Side-chain swaps in a nanobody against a phosphoribosyltransferase domain-containing protein

The target is a phosphoribosyltransferase domain-containing protein from Alcaligenaceae.

Target sequence: MLRALVPSDCPLCAARSRGGLLCAACEESVCWAARTPASLGLPWRCGRCALPLPEHDTACPDCAERATAFERTIIAFDYAPPADALILQLKNGLRYGRADLLGNLLAEAVRHHVLPLAPATVLVPIPASTASLRRRGFNPAAEIARALGRDLELPVRRDLLRRDREQAKQSSLGRLGRRQAAQNLYASSPRARGLHIGLVDDVMTTGSTMHAAAAALRAAGAASVVALAAARTPGQFPAAPPRRPRAEWRG

Starting nanobody, numbered sequentially rather than by an antibody scheme: AVQLQASGGGFVQPGGSLRLSCAASGFTFSSFYMGWFRQAPGKEREFVSYITDTGGSTWYADSVKGRFTISRDNSKNTVYLQMNSLRAEDTATYYCAKAHYYGMTDPQKAVIYWGQGTQVTVSS

Modelled complex:
Amino acid sequence: MLRALVPSDCPLCAARSRGGLLCAACEESVCWAARTPASLGLPWRCGRCALPLPEHDTACPDCAERATAFERTIIAFDYAPPADALILQLKNGLRYGRADLLGNLLAEAVRHHVLPLAPATVLVPIPASTASLRRRGFNPAAEIARALGRDLELPVRRDLLRRDREQAKQSSLGRLGRRQAAQNLYASSPRARGLHIGLVDDVMTTGSTMHAAAAALRAAGAASVVALAAARTPGQFPAAPPRRPRAEWRG
Amino acid sequence: AVQLQASGGGFVQPGGSLRLSCAASGFTFSSFYMGWFRQAPGKEREFVSYITDTGGSTWYADSVKGRFTISRDNSKNTVYLQMNSLRAEDTATYYCAKAHYYGMTDPQKAVIYWGQGTQVTVSS
């Protein structure tokens, strides 16, 4: 496919681009905080889940209550304006163009990250719920993983992880029961044994879904799990604002 | 105050072994990646190895892969570098480093604090 050579408009500012990608200025602006060391005056990030933090030794509120089953997280950008629109556009109908863009941005984040993925890493998308597939017609994580795998030349496996159909109704459970239900949300194939896995999602909100999926893969014998999300939702401490905000983003 | 005290350097013949230690204090050791770097006279400081906060994953420069092993003991706040099959080109001052490992294209830019170095000299 020669999509990378096709002229297109930048999805955020409409400036000249190629292949449906962001122009260089918009990519730098929205991805800068996820690619720049905190030692250069940016907010710190949790080393496990990439949550923005005020200090390098702040106890991460998303990870402090449990050891995560994934070792670390790589993200393309924080889930905040203007970049959050790219995720919303993917979910609301521009699935293939936006999946390719998000996969490219995440691939660039992987390349910018100082510690490489393990050799022969296998990408595994987090399975969508049946309700989400009926409503949307596709799994956003799977489409991002396909584009990411093409860009990084890594295999994508959709057969290693499944969503468990007989999960308890969360609205009828107490707080402890809801945590236990989330922990049993996924089951892994034994073929995950010994694999180094890049576990792919579109947005990491608290990391609970990523943890549950990673825990299933580790229980099946996966050698390692790295979380790969296009976007990370900030908590109480805000993400850094975009570098050199663009006036064009208002429209 | 953060302190990183590296030790275990010395003189060794080619093919020999040394084990470096780095005792850490002044921060929550188990919450940070730790690394080793080295600097030969007249050269820039170069990455040798990183280890995750839990010790679950490690990374090595191509020049030391298979010969060096990084490890840590979080109960002793100590990171180690086992150096086997030493070569003359391994001669350098070795530095341990506290790192916050996110968003970096340069391993050196991940370093928050540098330890004092320990000299390793490999010669006949």
């Amino acid at each position: 496919m020669l999509r990378a050579l096709v002229p297109s408009d930048c999805p955020l500012c409409a400036a000249r681009s190629r292949g449906g990608l962001l122009c260089a200025a918009c990519e730098e602006s929205v991805c800068w905080a996820a690619r720049t060391p905190a030692s250069l005056g940016l907010p710190w990030r949790c080393g496990r889940c990439a949550l923005p933090l005020p200090e390098h030794d702040t106890a991460c509120p998303d990870c402090a209550e449990r050891a995560t089953a994934f070792e670390r997280t790589i993200i393309a950008f924080d889930y905040a304006p203007p970049a959050d629109a790219l995720i919303l556009q993917l979910k609301n109908g521009l699935r293939y163009g936006r999946a390719d863009l998000l996969g490219n941005l995440l691939a660039e984040a992987v390349r910018h990250h100082v510690l490489p993925l393990a050799p022969a890493t296998v990408l595994v998308p987090i399975p969508a719920s049946t309700a989400s597939l009926r409503r949307r017609g596709f799994n956003p994580a799977a489409e991002i993983a396909r584009a990411l795998g093409r860009d990084l030349e890594l295999p994508v496996r959709r057969d290693l992880l499944r969503r468990d159909r007989e999960q308890a109704k969360q609205s009828s459970l107490g707080r402890l029961g809801r945590r236990q239900a989330a922990q049993n949300l996924y089951a892994s194939s034994p073929r995950a044994r010994g694999l180094h896995i890049g576990l792919v999602d579109d947005v990491m909100t608290t990391g609970s879904t990523m943890h549950a999926a990673a825990a299933a893969l580790r229980a099946a014998g996966a050698a390692s799990v790295v979380a790969l999300a296009a976007a990370r939702t900030p908590g109480q401490f805000p993400a850094a604002p975009p570098r050199r905000p663009r006036a064009e983003w208002r429209g | 105050a953060v302190q990183l005290q590296a030790s275990g350097g010395g003189f060794v013949q080619p093919g020999g072994s040394l084990r470096l230690s780095c005792a850490a204090s002044g921060f929550t050791f188990s919450s940070f990646y730790m690394g080793w770097f080295r600097q030969a006279p007249g050269k820039e400081r170069e990455f040798v190895s990183y280890i995750t906060d839990t010790g679950g994953s490690t990374w090595y420069a191509d020049s030391v892969k298979g010969r060096f092993t990084i490890s840590r003991d979080n109960s002793k706040n100590t990171v180690y570098l086992q150096m086997n099959s030493l070569r003359a080109e391994d001669t350098a001052t070795y530095y341990c480093a506290k790192a916050h490992y996110y968003g970096m294209t340069d391993p050196q830019k991940a370093v928050i604090y540098w330890g004092q170095g320990t000299q390793v000299t490999v010669s006949s």

Nothing here was measured; all structures and outcomes are computed predictions.

In trial 1, grafting G103L onto the starting binder is predicted to loosen its grip greatly. Binder G103, in CDR3, makes a backbone-to-backbone hydrogen bond with target T36, whereas the leucine variant cannot be placed reliably. Such a close approach of main chains may leave no room for a side chain.

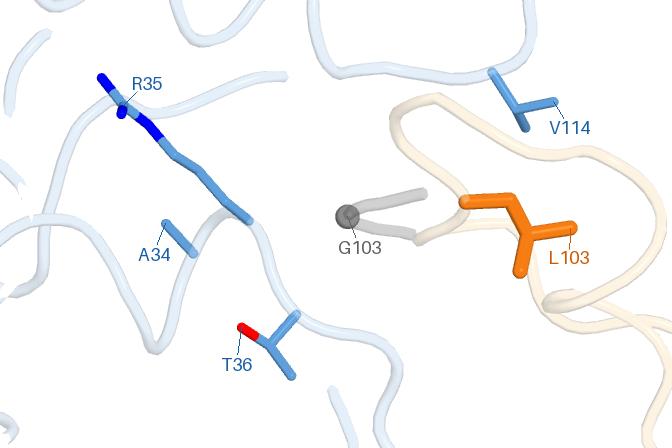
G103L laid onto the earlier pose, with the old residue gray, the new one orange and target A34, R35, T36 and V114 blue. Here and below, any dashes link polar atoms that lie close in one sampled model; the text goes by what most predictions agree on, which may be fewer bonds.

With M104F in trial 2, binding is expected to decrease. This CDR3 methionine rests against target P37 and V114, and its backbone bonds to that of V114. Phenylalanine yields no dependable structure, perhaps because a rigid ring cannot settle where a flexible chain does.

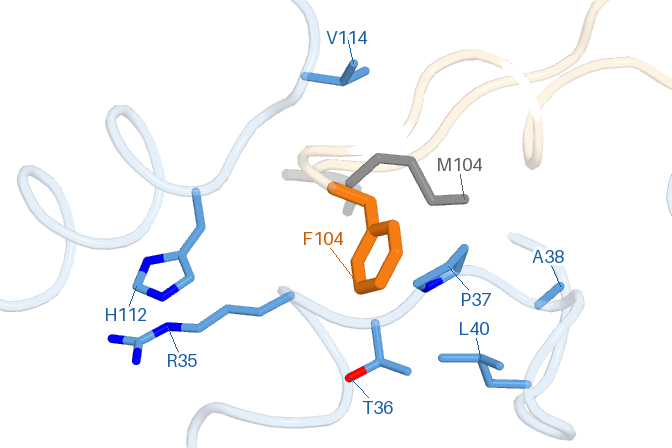
M104F, with target R35, P37, H112 and V114.

In trial 3, the modelled interaction of the H100Q variant gains strength. The CDR3 histidine lies against target W44, R45 and H56 and hydrogen bonds to the R45 backbone. Glutamine keeps H56 and bonds to the backbone of target T58 instead. It touches less of the target, so its flexible amide may simply find a better hydrogen bond. This variant becomes the running best.

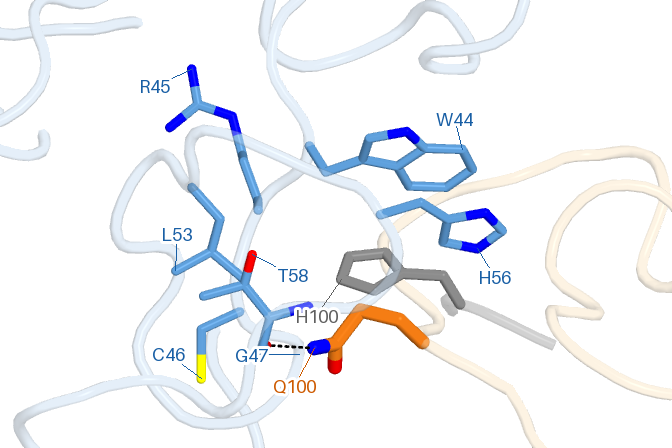
H100Q, with target W44, R45, H56 and T58.

Trial 4 grafts Y102V + Y113H onto the running best, and the predicted grip loosens. Binder Y102, in CDR3, nestles among target A34, R45, G47, A50, I74 and H113 and hydrogen bonds to the I75 backbone. Valine only grazes the surface, the binder shifts, and the salt bridge from binder K98 to target D57 disappears. Binder position 113 has no lasting contact before or after, so losing the long tyrosine at 102 is the likelier cause, though neither swap is tested alone.

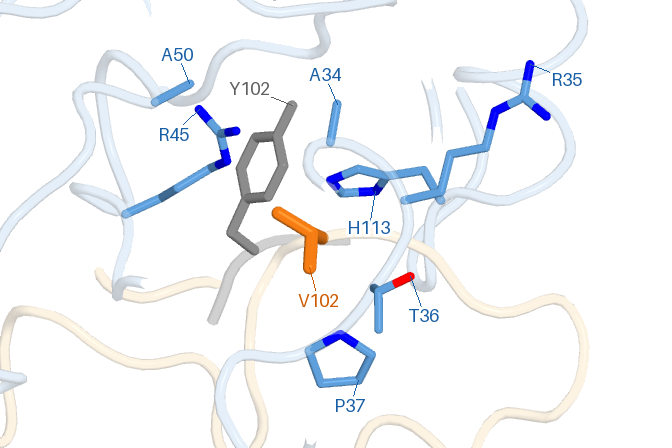
Y102V, with target A34, R45, A50 and H113.

Once M104I is made in trial 5, binding is expected to fall. In the running best, the methionine leans on target P37 and W44. Isoleucine retains the backbone bond to target V114 but gives up that packing, and binder K98 loses its salt bridge. A shorter, branched chain probably lacks the reach.

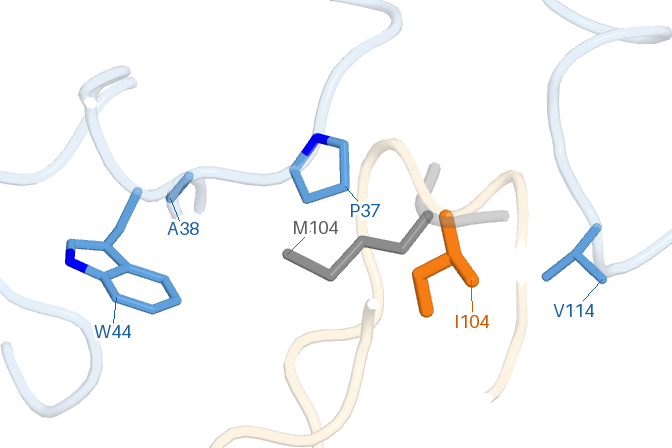
M104I, with target P37, W44 and V114.

In trial 6, the computed interaction of the Q100F variant loses much of its strength. Glutamine touches target H56 and bonds to the T58 backbone, a bond that the phenylalanine side chain cannot make. The variant's placement is too uncertain to show what the ring does instead.

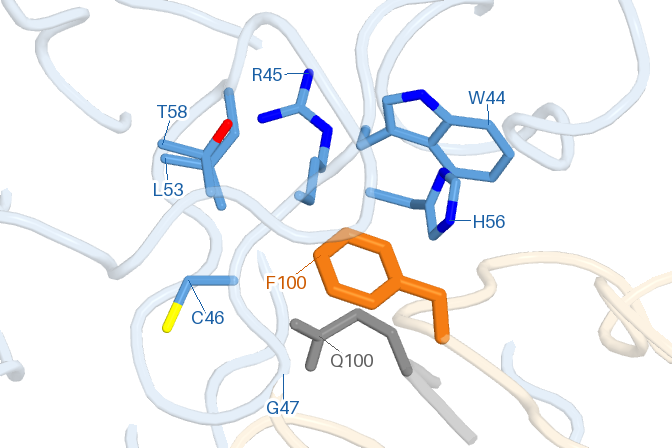
Q100F, with target W44, R45, H56 and T58.

Adding M104T in trial 7 loosens the predicted grip. Threonine makes main-chain hydrogen bonds with target H112 and V114, but the packing against P37 and W44 is gone, as are the contacts of binder K98 with target D57 and binder Q100 with target H56. Taken with phenylalanine and isoleucine, this suggests that the site suits a long, flexible, nonpolar chain.

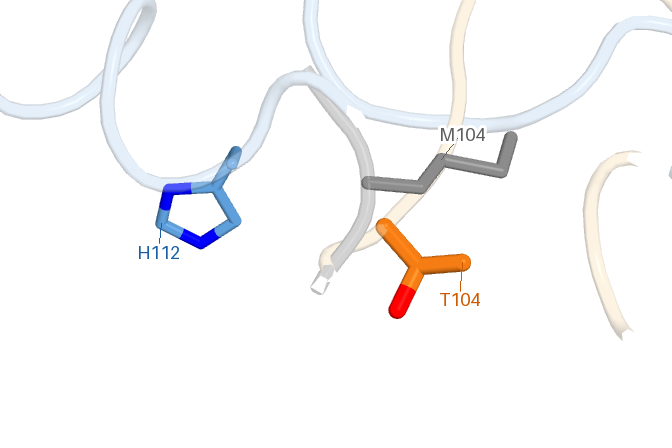
M104T, with the old binder laid onto the new pose beside target H112.

With K109E in trial 8, binding is expected to increase greatly. The CDR3 lysine only brushes target S39 and W44. Glutamate hydrogen bonds to S39, and binder Q100 gains a backbone hydrogen bond with target H56. A carboxylate is a good acceptor for serine and may anchor this part of the loop. The running best now carries H100Q + K109E.

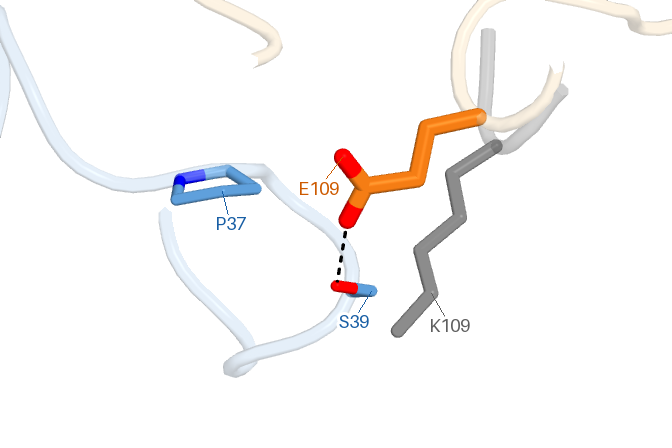
K109E, with target P37 and S39.

In trial 9, the modelled interaction of the W59Y variant is far weaker. This CDR2 tryptophan spreads over target R72, L115 and P116 and hydrogen bonds to the P116 backbone. Tyrosine gives no trustworthy complex, plausibly because it cannot match both the broad face of the indole and the position of its NH.

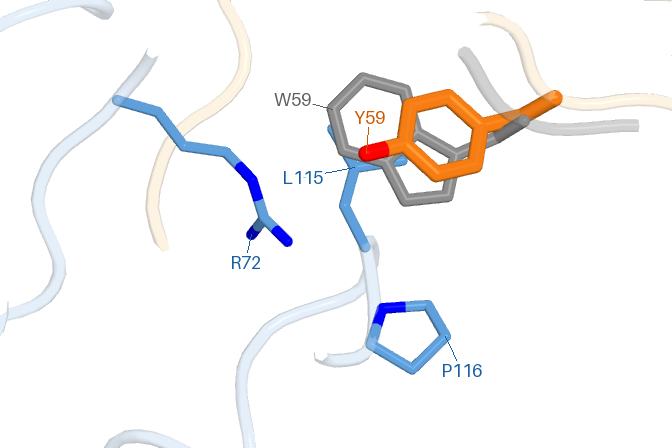
W59Y, with target R72, L115 and P116.

Grafting T105V onto the running best in trial 10 leaves the predicted grip about the same. The CDR3 threonine skims target P37 and V114. Valine, similar in shape but nonpolar, settles against target W44, while binder E109 loses its bond to target S39. Gain and loss may cancel, and the swap is not kept.

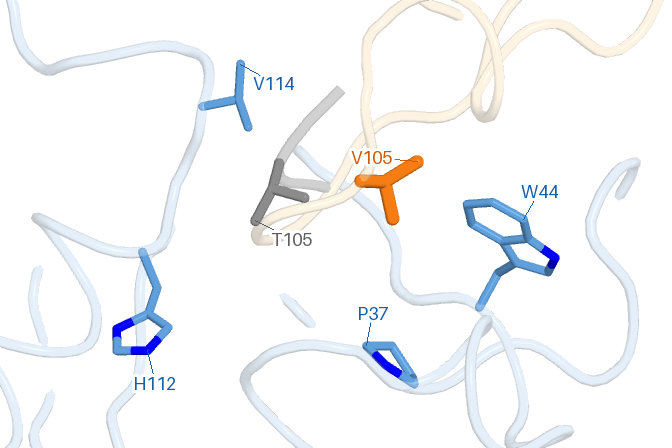
T105V, with target P37, W44, H112 and V114.

When trial 11 combines G103T + A110K, binding is expected to drop sharply. In CDR3, G103 and A110 make backbone hydrogen bonds to target H113 and H56 respectively, and the variant finds no reliable position. The result agrees with a need for glycine at 103, but the lysine could also be responsible.

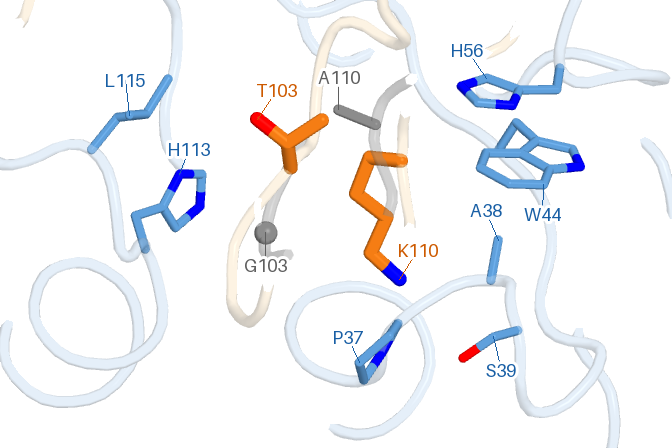
G103T + A110K laid onto the earlier pose, with target P37, W44, H56 and H113.

In trial 12, the computed interaction of the T54L + P107V variant gains strength. In CDR2, leucine lies against target R48 as threonine did, perhaps covering more of the arginine's hydrocarbon stem. In CDR3, proline rests on target V114, whereas valine makes only glancing contact with V114 and L115. Binder T105 now meets target W44, which may reflect a loop freed of the proline's constraint. The credit cannot be divided, and both swaps join the running best.

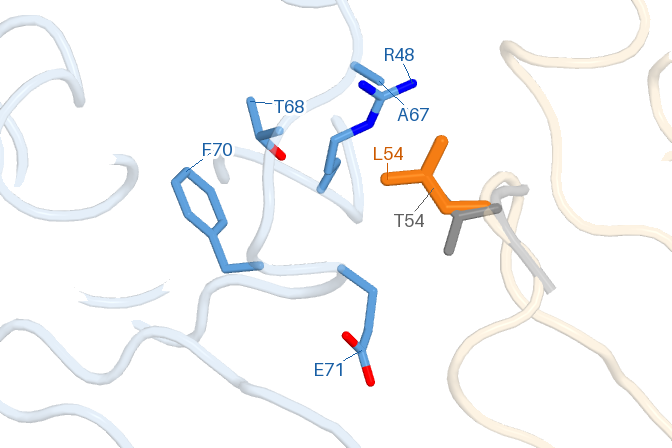
T54L, with target R48, A67 and E71.

Trial 13 grafts W59Y onto this updated running best, and the predicted grip loosens. Tyrosine still covers target R72, L115 and P116, but it hydrogen bonds to R72 in place of the P116 backbone. Binder L54 picks up target A67, while binder Y101, M104 and T105 lose contacts with target H113, R35 and W44 respectively. The tryptophan's bond may help to seat CDR3 as well.

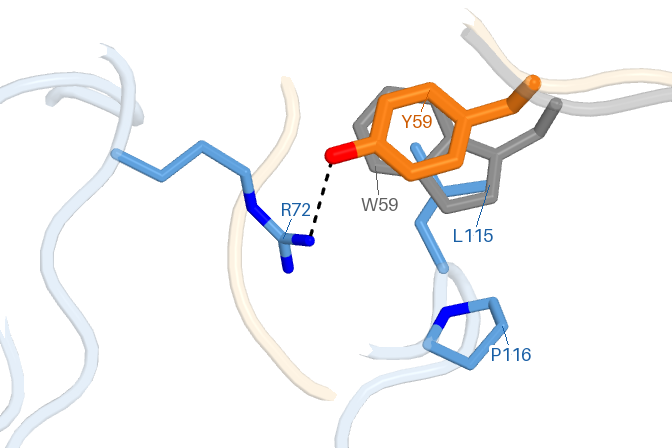
W59Y, with target R72, L115 and P116.

With Q100F again in trial 14, binding is expected to decrease greatly. Glutamine here touches target L53 and H56 and bonds to the T58 backbone. Phenylalanine lies against target W44, R45 and H56, as histidine did, but makes no hydrogen bond. In CDR1, binder S31 loses target A59, and binder F32 loses both T58 and A59. The ring's packing appears to be a poor trade for the polar anchor.

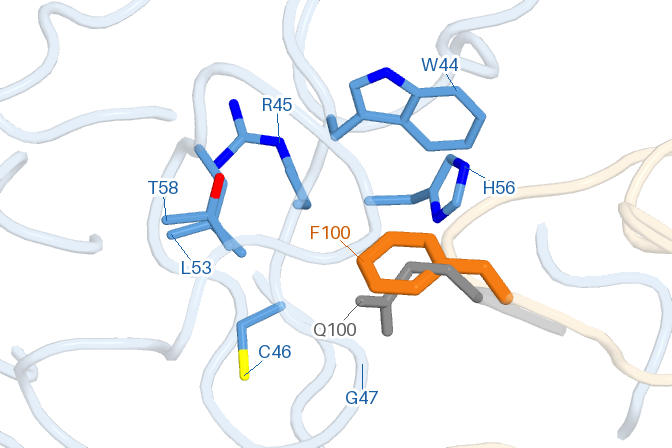
Q100F, with target W44, R45, L53, H56 and T58.

In trial 15, the modelled interaction of the W59L + I112F variant loses a great deal of strength. Leucine reaches target V114 and L115 but gives up R72 and P116, including the hydrogen bond. At binder position 112, in CDR3, phenylalanine keeps target H56 and exchanges D57 for W44. The CDR1 contacts with target T58 and A59 also vanish. Losing tryptophan probably contributes, given the tyrosine trials, but the two effects are not separated.

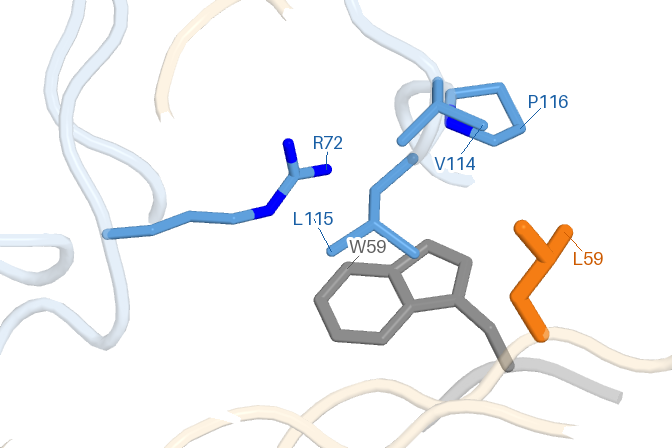
W59L, with target R72, V114, L115 and P116.

Adding Y113I in trial 16 leaves the predicted grip essentially unchanged. The binder's tyrosine now hydrogen bonds to target D57, while isoleucine has no stable contact. Elsewhere, binder L54 gains target E71. The bond seems dispensable or easily offset, and the running best keeps its tyrosine.

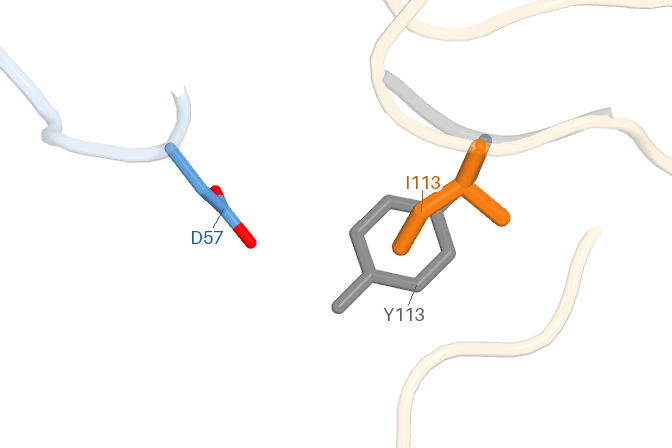
Y113I, with target D57.

The best design overall comes from trial 12. It carries T54L + H100Q + P107V + K109E and is predicted to bind far better than the start, with a confidently modelled interface.

Final sequence: AVQLQASGGGFVQPGGSLRLSCAASGFTFSSFYMGWFRQAPGKEREFVSYITDLGGSTWYADSVKGRFTISRDNSKNTVYLQMNSLRAEDTATYYCAKAQYYGMTDVQEAVIYWGQGTQVTVSS

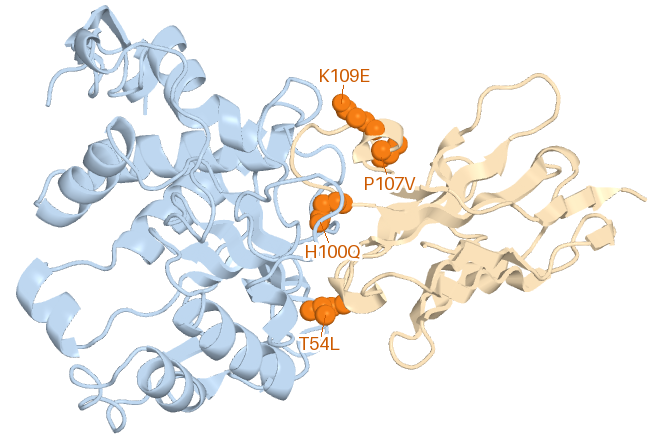
The final complex, with the target pale blue, the binder pale orange and the side chains that differ from the start as orange spheres.

The predictions favor a binder whose CDR3 carries most of the interface, supported by CDR2, with side chains that hydrogen bond to the target's backbone as they pack. Binder W59 does this at target P116, binder Q100 at target T58, and binder Y102 at target I75, though that tyrosine is replaced only in a pair. They also favor glycine at binder position 103, flexible methionine at 104, and glutamate at 109 facing target S39. Leucine at 54 and valine at 107 are favored together, while 105 tolerates valine and 113 tolerates isoleucine. The swaps to avoid, on these predictions, put a smaller side chain at 59, a ring at 100, bulk at 103, or a branched or aromatic residue at 104.